# Side-chain edits in a minibinder against holo-ACP synthase

The target is holo-ACP synthase from Bradyrhizobium.

Target sequence: MKRRGIRYLERLFTANEIDAGTNRRDAAGFFARRFAAKEACAKALGTGITGRVGWHDIDISTDGLGAPKIALSGGALRRARRLAPKDSKISAHVSFTTARGICLAIVVVEATAVSIERIS

Starting binder sequence: MDEEVRKKFVEINKEAFEAARKAQKENGPSIGIVQIPFESEDGKEILNDFRLEAKTLEEAEKIMKEYRESL

The predicted pose of the binder on its target:
């Protein structure tokens, strides 16, 4: 993980991510795994982090059961839509862990047909 | 690759594909863009960059299994 500091974190992470990770016992590990996940997501989109797919376009969170979630916005979402068929829903799924001091992350980006209009 | 790292890689792989299969139940079949980068040892640098594209989640999972076995 790169150098610490609030300005450094703000370059890489959303306000929600910083809020979730600050004051944790293992704050460094928390951010390291999410850094790896953001890198994995950007690579899944075929671009890496660029001027068009930025760090803040990828948000890593957890649900009420603690499962990691990933949300795309801005340039990341636009990139995903260029890879996917028109009128599809873009979903991204993430899992990560640390083993032997190595952060591991995998991201699956998929496009699925929207079927909500048929039944409510 | 360290044996423990390989085991953990398999675990998170299964978790990510399980999450995607759950979403398919809610949203219909996947037409699938699966991208799986691999972070390197000690978090110092990325040693492996693996990306795949597949039409279905099943195809992507098969390709990933073959990739894991090649390591």
């Amino acid at each position: 993980m790169k150098r610490r500091g609030i300005r450094y974190l703000e370059r890489l992470f959303t306000a929600n991510e910083i809020d979730a990770g600050t004051n944790r016992r293992d704050a460094a590990g928390f951010f390291a795994r999410r850094f790896a996940a953001k890198e994995a997501c950007a690579k899944a989109l075929g671009t890496g982090i660029t001027g068009r797919v930025g760090w803040h376009d990828i948000d890593i969170s957890t649900d009420g059961l603690g499962a990691p979630k990933i949300a795309l916005s801005g340039g990341a979402l636009r990139r995903a839509r260029r890879l996917a068929p028109k009128d599809s829903k873009i979903s991204a799924h993430v899992s990560f862990t640390t083993a032997r001091g190595i952060c591991l992350a995998i991201v699956v980006v998929e496009a699925t047909a929207v079927s909500i209009e048929r039944i409510s | 690759m360290d044996e423990e790292v390989r085991k953990k890689f398999v675990e998170i792989n299964k978790e990510a594909f399980e999450a995607a299969r759950k979403a398919q139940k809610e949203n219909g079949p996947s037409i699938g863009i699966v991208q799986i980068p691999f972070e390197s040892e000690d978090g110092k640098e990325i040693l492996n960059d693996f990306r795949l594209e597949a039409k279905t989640l099943e195809e992507a999972e098969k390709i990933m299994k073959e990739y894991r076995e090649s390591l």

All structures and effects described here are predicted by models, and none has been checked by experiment.

## The first helix and the two strands

The mutant K8E/D42T is predicted to be strongly deleterious relative to the starting design, and it yields no reliable pose. Lys8, in the binder's first helix, originally lies against target Thr97 and Ala99, whereas binder Asp42 has no consistent partner. Glutamate shortens the side chain and reverses its charge, which may spoil that packing, but the two edits cannot be separated.

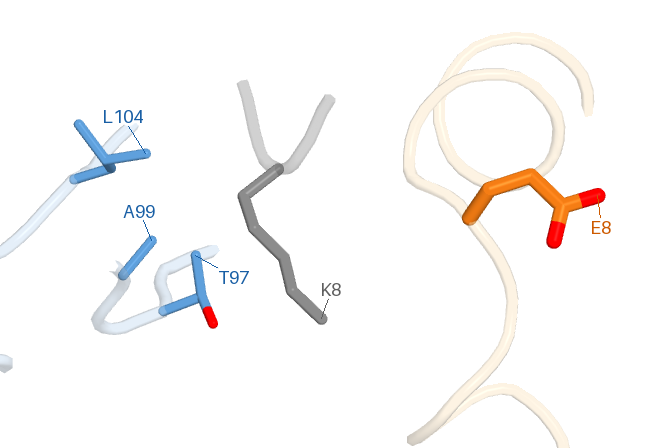
K8E overlaid on the earlier pose near Thr97, Ala99 and Leu104, with the old side chain gray, the new one orange and target residues blue. These views use one predicted model apiece and draw its polar contacts as dashes; the text follows the consensus of the predictions, so the two can differ.

D49S is also predicted to be strongly deleterious, and the binder can no longer be placed with confidence. Asp49, on its second strand, only grazes target Lys43. Serine may forfeit a useful charge attraction, although so light a contact hardly explains the size of the effect.

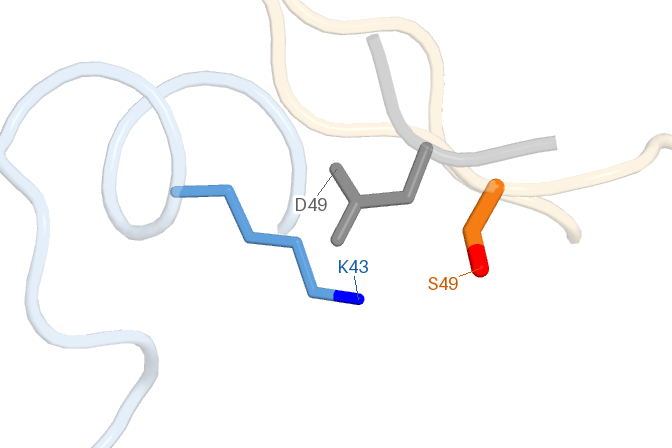
D49S beside target Lys43.

For I33Y/V34M, the prediction is strongly deleterious, with no dependable pose. Both original residues belong to the binder's first strand and lightly touch target Val108 and Val109. Their β-branched side chains favor strand geometry, which the bulkier replacements may support less well.

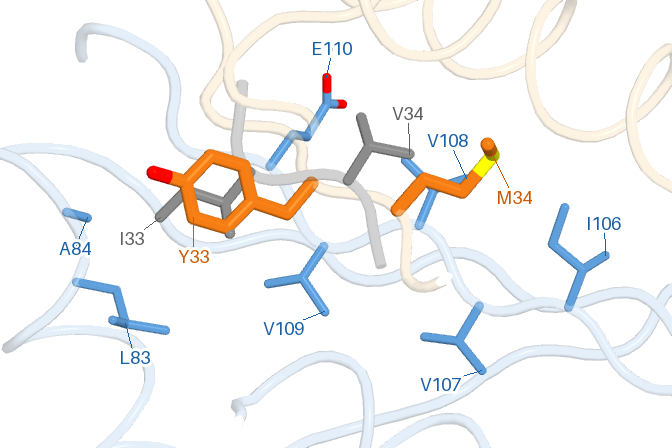
I33Y/V34M overlaid on the earlier pose near target Leu83, Val108 and Val109.

E41N/R51E is predicted to be strongly deleterious and leaves the pose uncertain. In the starting design, binder Glu41 rests on target Ile102, while Arg51 hydrogen bonds to the backbone of target Lys43 and Ala44 and lies against Gly46. Glutamate cannot donate hydrogen bonds to backbone carbonyls, a plausible cost, though E41N may contribute too.

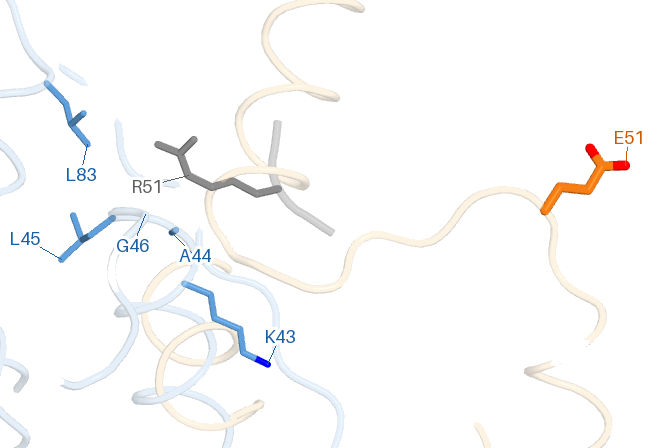
R51E overlaid on the earlier pose near target Lys43, Ala44 and Gly46.

## The helix face and the length of the first strand

The single edit I12P is predicted to be strongly deleterious, and no trustworthy complex emerges. Binder Ile12 spans two target strands, covering Ser95 to Thr97 and Leu104 to Ile106. Proline offers less hydrophobic reach and lacks the amide hydrogen a helix needs, so it probably disrupts both packing and fold.

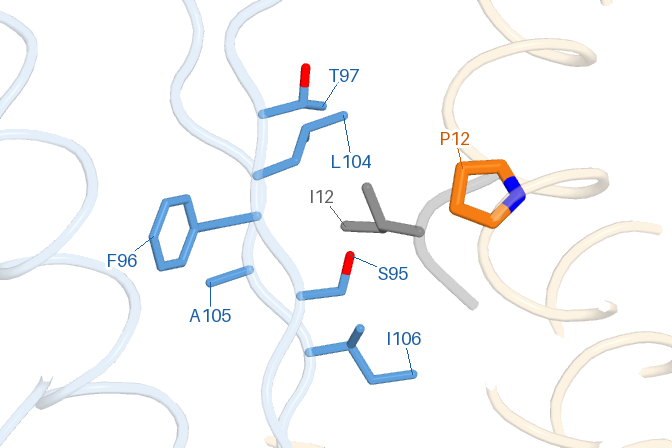
I12P overlaid on the earlier pose near target Ser95, Thr97, Leu104 and Ile106.

I31L is likewise predicted to be strongly deleterious, again without a credible pose. Binder Ile31 contacts target Pro85 and Ala111 and shares a backbone hydrogen bond with the latter. Leucine is equally large, which suggests that branching next to the backbone matters here.

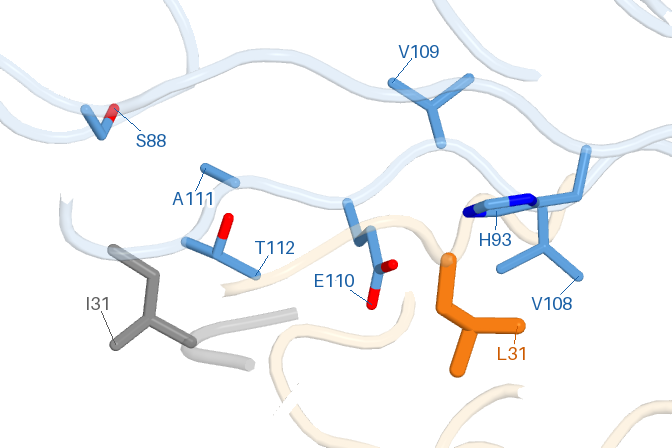
I31L overlaid on the earlier pose near target Glu110, Ala111 and Thr112.

With I33V/S40Q, the predicted effect is strongly deleterious and the placement is unresolved. Binder Ile33 brushes target Val108 to Glu110, and Ser40 brushes Ile102 and Cys103. Valine keeps the branching of isoleucine, and these faint contacts do not reveal which edit is responsible.

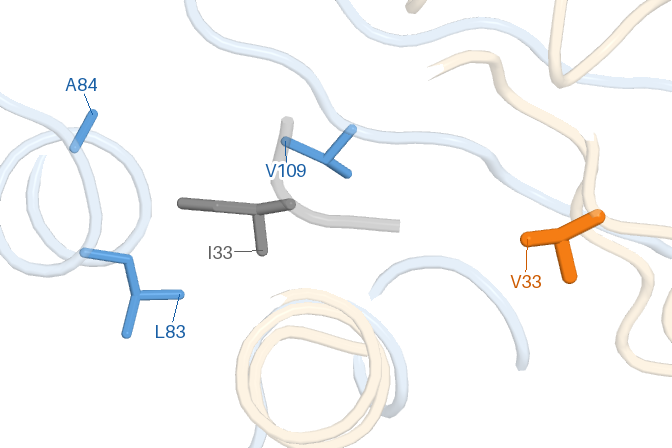
I33V overlaid on the earlier pose near target Leu83, Ala84 and Val109.

P29V/I31L is predicted to be deleterious, and it too lacks a reliable pose. Binder Pro29 sits in the loop before the strand, just within reach of target Thr112 and Ala113. The penalty is milder than for I31L alone, but valine does not restore a defined interface.

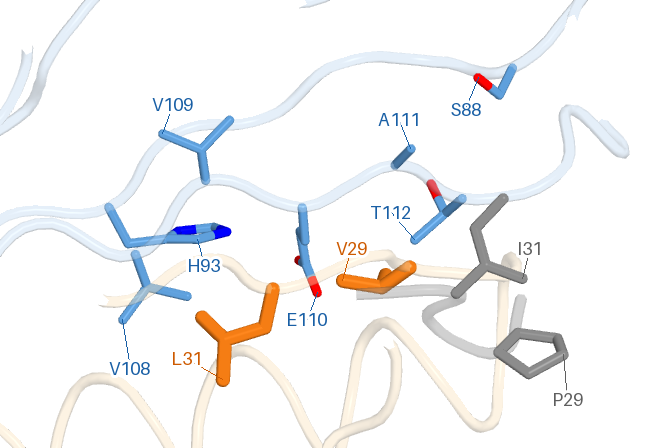
P29V/I31L overlaid on the earlier pose near target Glu110, Ala111 and Thr112.

The mutant G32V/E39I is predicted to be beneficial and becomes the current lead. Binder Glu39 has only glancing contacts, one with the target's own Glu39. Its replacement, Ile39, packs against that residue and target Ala36 and forms a backbone hydrogen bond with Cys103. Val32, like the glycine before it, makes little contact.

Between these positions, binder Ile33, Val34 and Gln35 settle against target Ala44, Ile106 and Ala40, respectively, while binder Asn27 releases target Lys89 and Arg51 leaves Gly46. Both edits favor a strand and E39I removes a possible charge repulsion, so either or both could account for the gain.

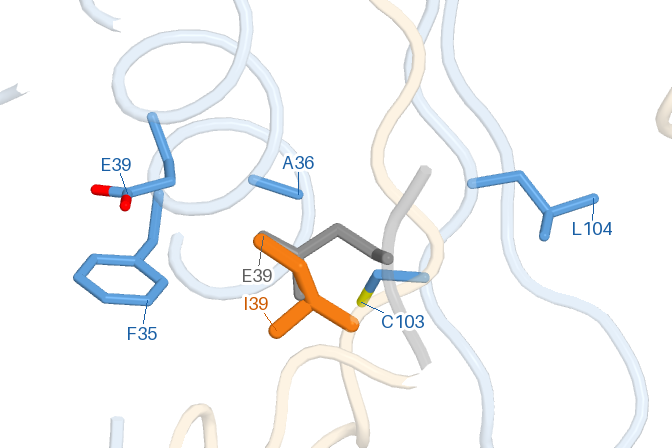
E39I near target Phe35, Ala36, Glu39 and Cys103.

## The patch around target His93 and the neighboring strand

Against the current lead, A16L is predicted to be deleterious. Ala16 of the binder helix rests on target Ile106, and leucine additionally reaches His93 to Ser95 and Val108. Binder Phe9 and Ser30 gain contacts, but Ala19 and Ala20 lose target His93 and Ile12 loses Ala105. The larger side chain probably props the helix away from the sheet.

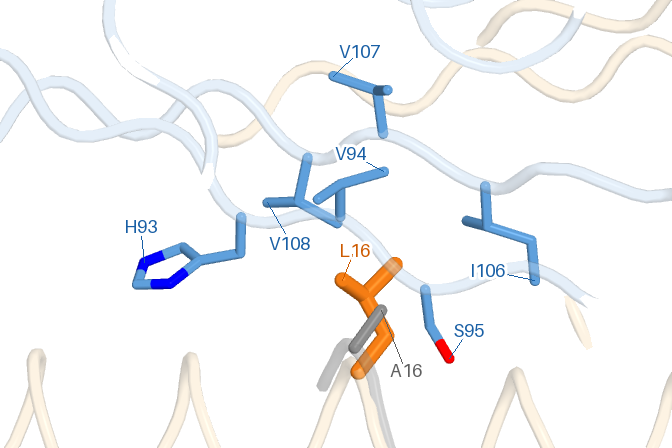
A16L near target His93, Ser95, Ile106 and Val108.

A20N is predicted to be strongly deleterious. Binder Ala20 lies against target His93, and asparagine keeps that contact while adding Val108. The contacts alone do not explain the loss, but asparagine is a poorer helix former and its amide may be costly to bury.

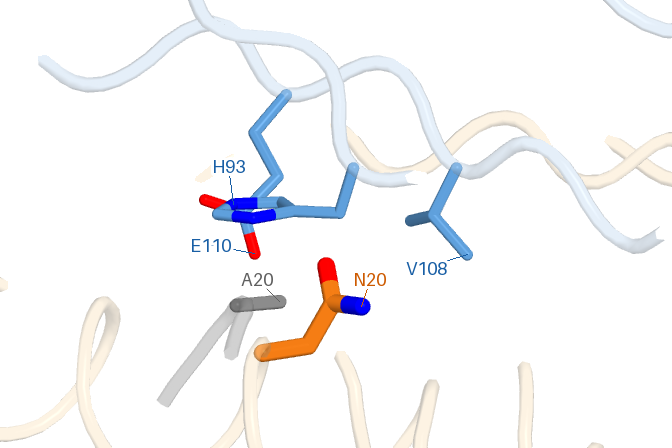
A20N near target His93, Val108 and Glu110.

For S30K, the predicted outcome is deleterious. At the start of the binder strand, serine and lysine alike only skim target Ala111 and Thr112, and binder Gln24 gains a contact with target Glu110. These changes offer no clear explanation.

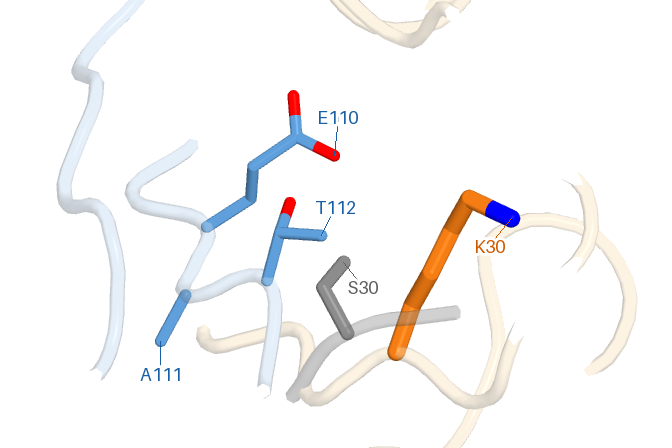
S30K near target Glu110, Ala111 and Thr112.

I36V is predicted to be beneficial and is carried forward into the current lead. Binder residue 36 packs against target Ile106 both before and after the edit. Valine keeps the β-branch with less bulk and may fit more comfortably, although the contacts show no difference.

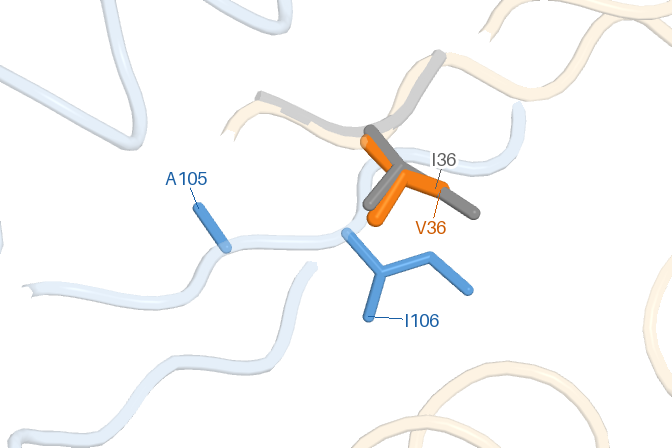
I36V beside target Ala105 and Ile106.

The helix mutant F17Y/A23L is predicted to be deleterious. Binder Phe17 packs against target Ile106 and Val108, whereas tyrosine retains only a light touch on Ile106. Leu23 meets target His93 more fully than alanine does. Either the added hydroxyl or the added bulk may unsettle the helix.

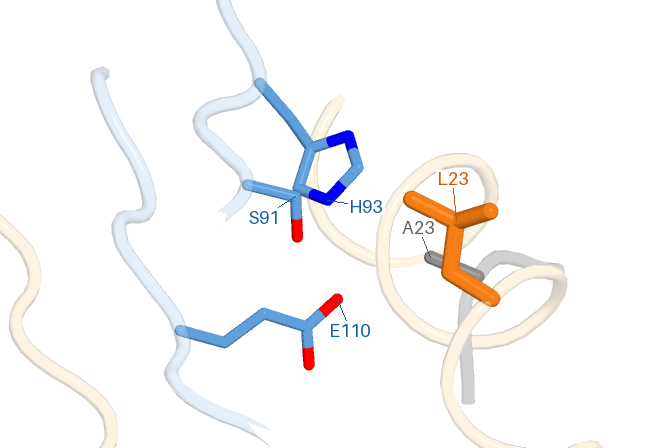
A23L near target Ser91, His93 and Glu110.

## The strand pairing and the helix around target Lys43

E4S/I33D is predicted to be strongly deleterious. Binder residue 4 remains at the fringe of target Ala99 and Arg100, and Asp33 keeps isoleucine's contact with Ala44 and backbone bond to Val109. However, binder Arg51 loses its hydrogen bonds to target Lys43 and Ala44, and Ile39 loses target Glu39. A carboxylate in a nonpolar site is the likelier cause, though it is not tested alone.

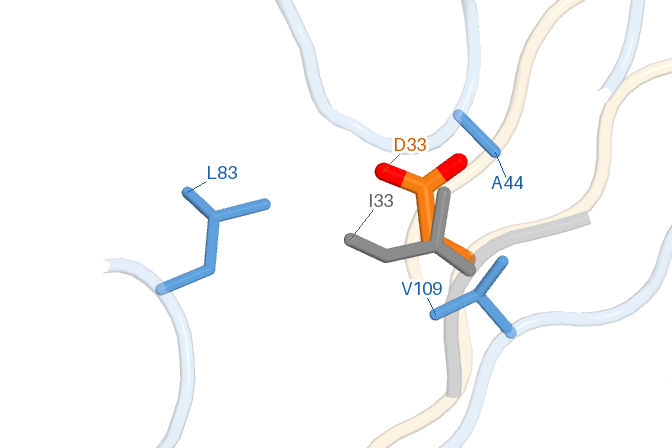
I33D near target Ala44, Leu83 and Val109.

The prediction for V34R is strongly deleterious. Binder Val34 lies on target Ile106 and Val108. Arginine instead takes over the Ala44 contact and Val109 backbone bond of binder Ile33, and approaches the like-charged target Arg79. Binder Gln35 moves from target Ala40 to Ile106, Ile33 shifts to Ala84 and Val109, and Phe17 loses Ile106. The strand appears to slip by one residue, perhaps because arginine cannot occupy valine's hydrophobic site.

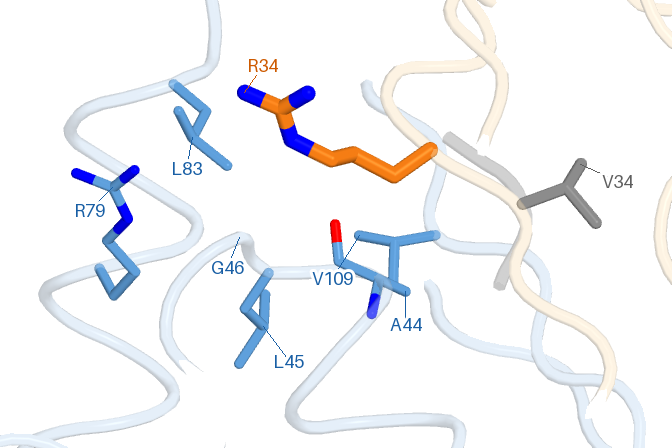
V34R near target Ala44, Arg79 and Val109, with the old binder overlaid on the new pose.

P37I is predicted to be strongly beneficial, and this mutant becomes the current lead. Binder Pro37 contacts target Ala40 and Ala105. Isoleucine packs against Ala40 and Lys43 and preserves the backbone bond to Ala105. It also supplies the amide hydrogen that proline lacks, which probably allows more regular strand pairing.

Consistent with this, both ends of the strand gain contacts: binder Ser30 forms a backbone bond with target Ala111, and Glu41 reaches Thr98. On target Ile106, binder Phe9 replaces Phe17, Val34 and Val36.

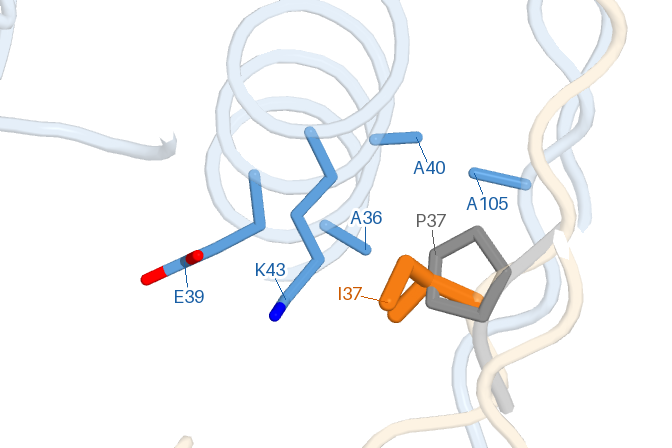
P37I near target Ala40, Lys43 and Ala105.

## Contacts with target Ile102 and His93

L47I is predicted to be neutral and is not retained. Either isomer on the binder's second strand packs against target Ile102, suggesting that this site tolerates a change in branching.

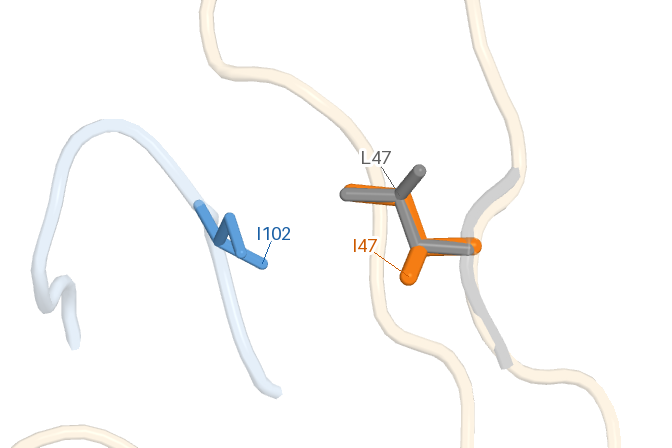
L47I beside target Ile102.

A20N, now introduced into the current lead, is predicted to be deleterious, though less severely than before. Where alanine simply rests on target His93, asparagine hydrogen bonds to His93 and Glu110 and packs against both, as well as Val108. These bonds may repay only part of the cost of placing an amide at this helix position.

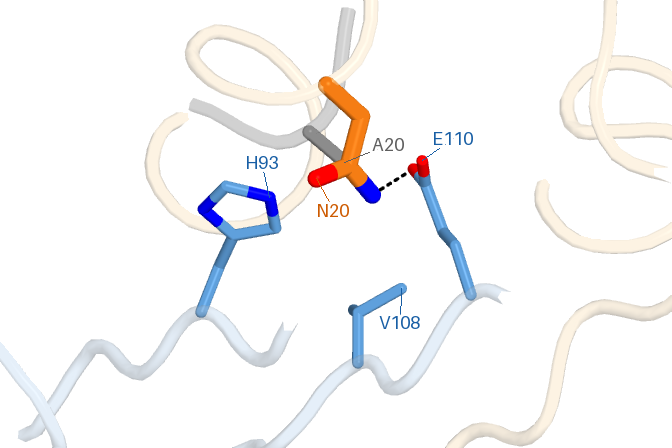
A20N in the current lead, near target His93, Val108 and Glu110.

## The complete interface

The best design overall carries G32V/I36V/P37I/E39I. It is predicted to be far better than the starting design, and its interface is modelled with confidence.

Final binder sequence: MDEEVRKKFVEINKEAFEAARKAQKENGPSIVIVQVIFISEDGKEILNDFRLEAKTLEEAEKIMKEYRESL

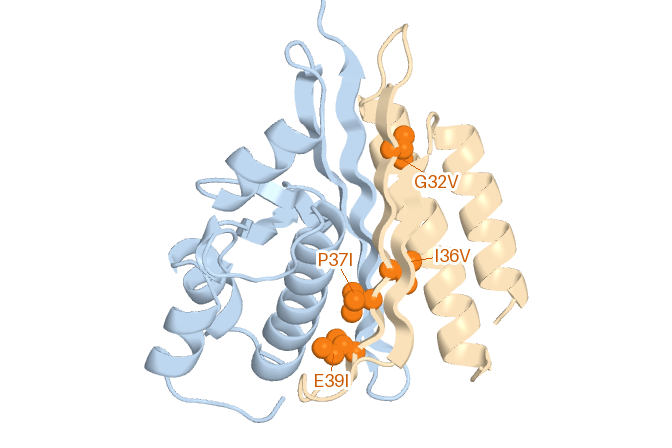
The final complex, with the target pale blue, the binder pale orange and the side chains that differ from the start as orange spheres.

The predictions favor a binder that extends the target's sheet with a regular strand. Binder residues 31, 33, 35, 37 and 39 pair through their backbones with target Ala111, Val109, Val107, Ala105 and Cys103, respectively. Hydrophobic, β-branched side chains suit most of this strand: isoleucine at 31, 33, 37 and 39 and valine at 32, 34 and 36, although 32 and 39 are only tested together. The models disfavor proline at 37, leucine at 31, arginine at 34 and probably aspartate at 33.

The binder helix covers the face of the sheet, with Ile12 as a broad hydrophobic contact and Phe9 on target Ile106. Alanine is favored at 16 and 20, where larger side chains add contacts yet fare worse, and proline should be avoided at 12. Binder position 47 accepts either leucine or isoleucine against target Ile102.

Around these contacts, the predictions favor keeping binder Asp49, which now forms a salt bridge with target Lys43. Less directly, they support retaining Lys8 against target Thr97 and Ala99, and Arg51 as a hydrogen bond donor to the backbone of target Lys43 and Ala44.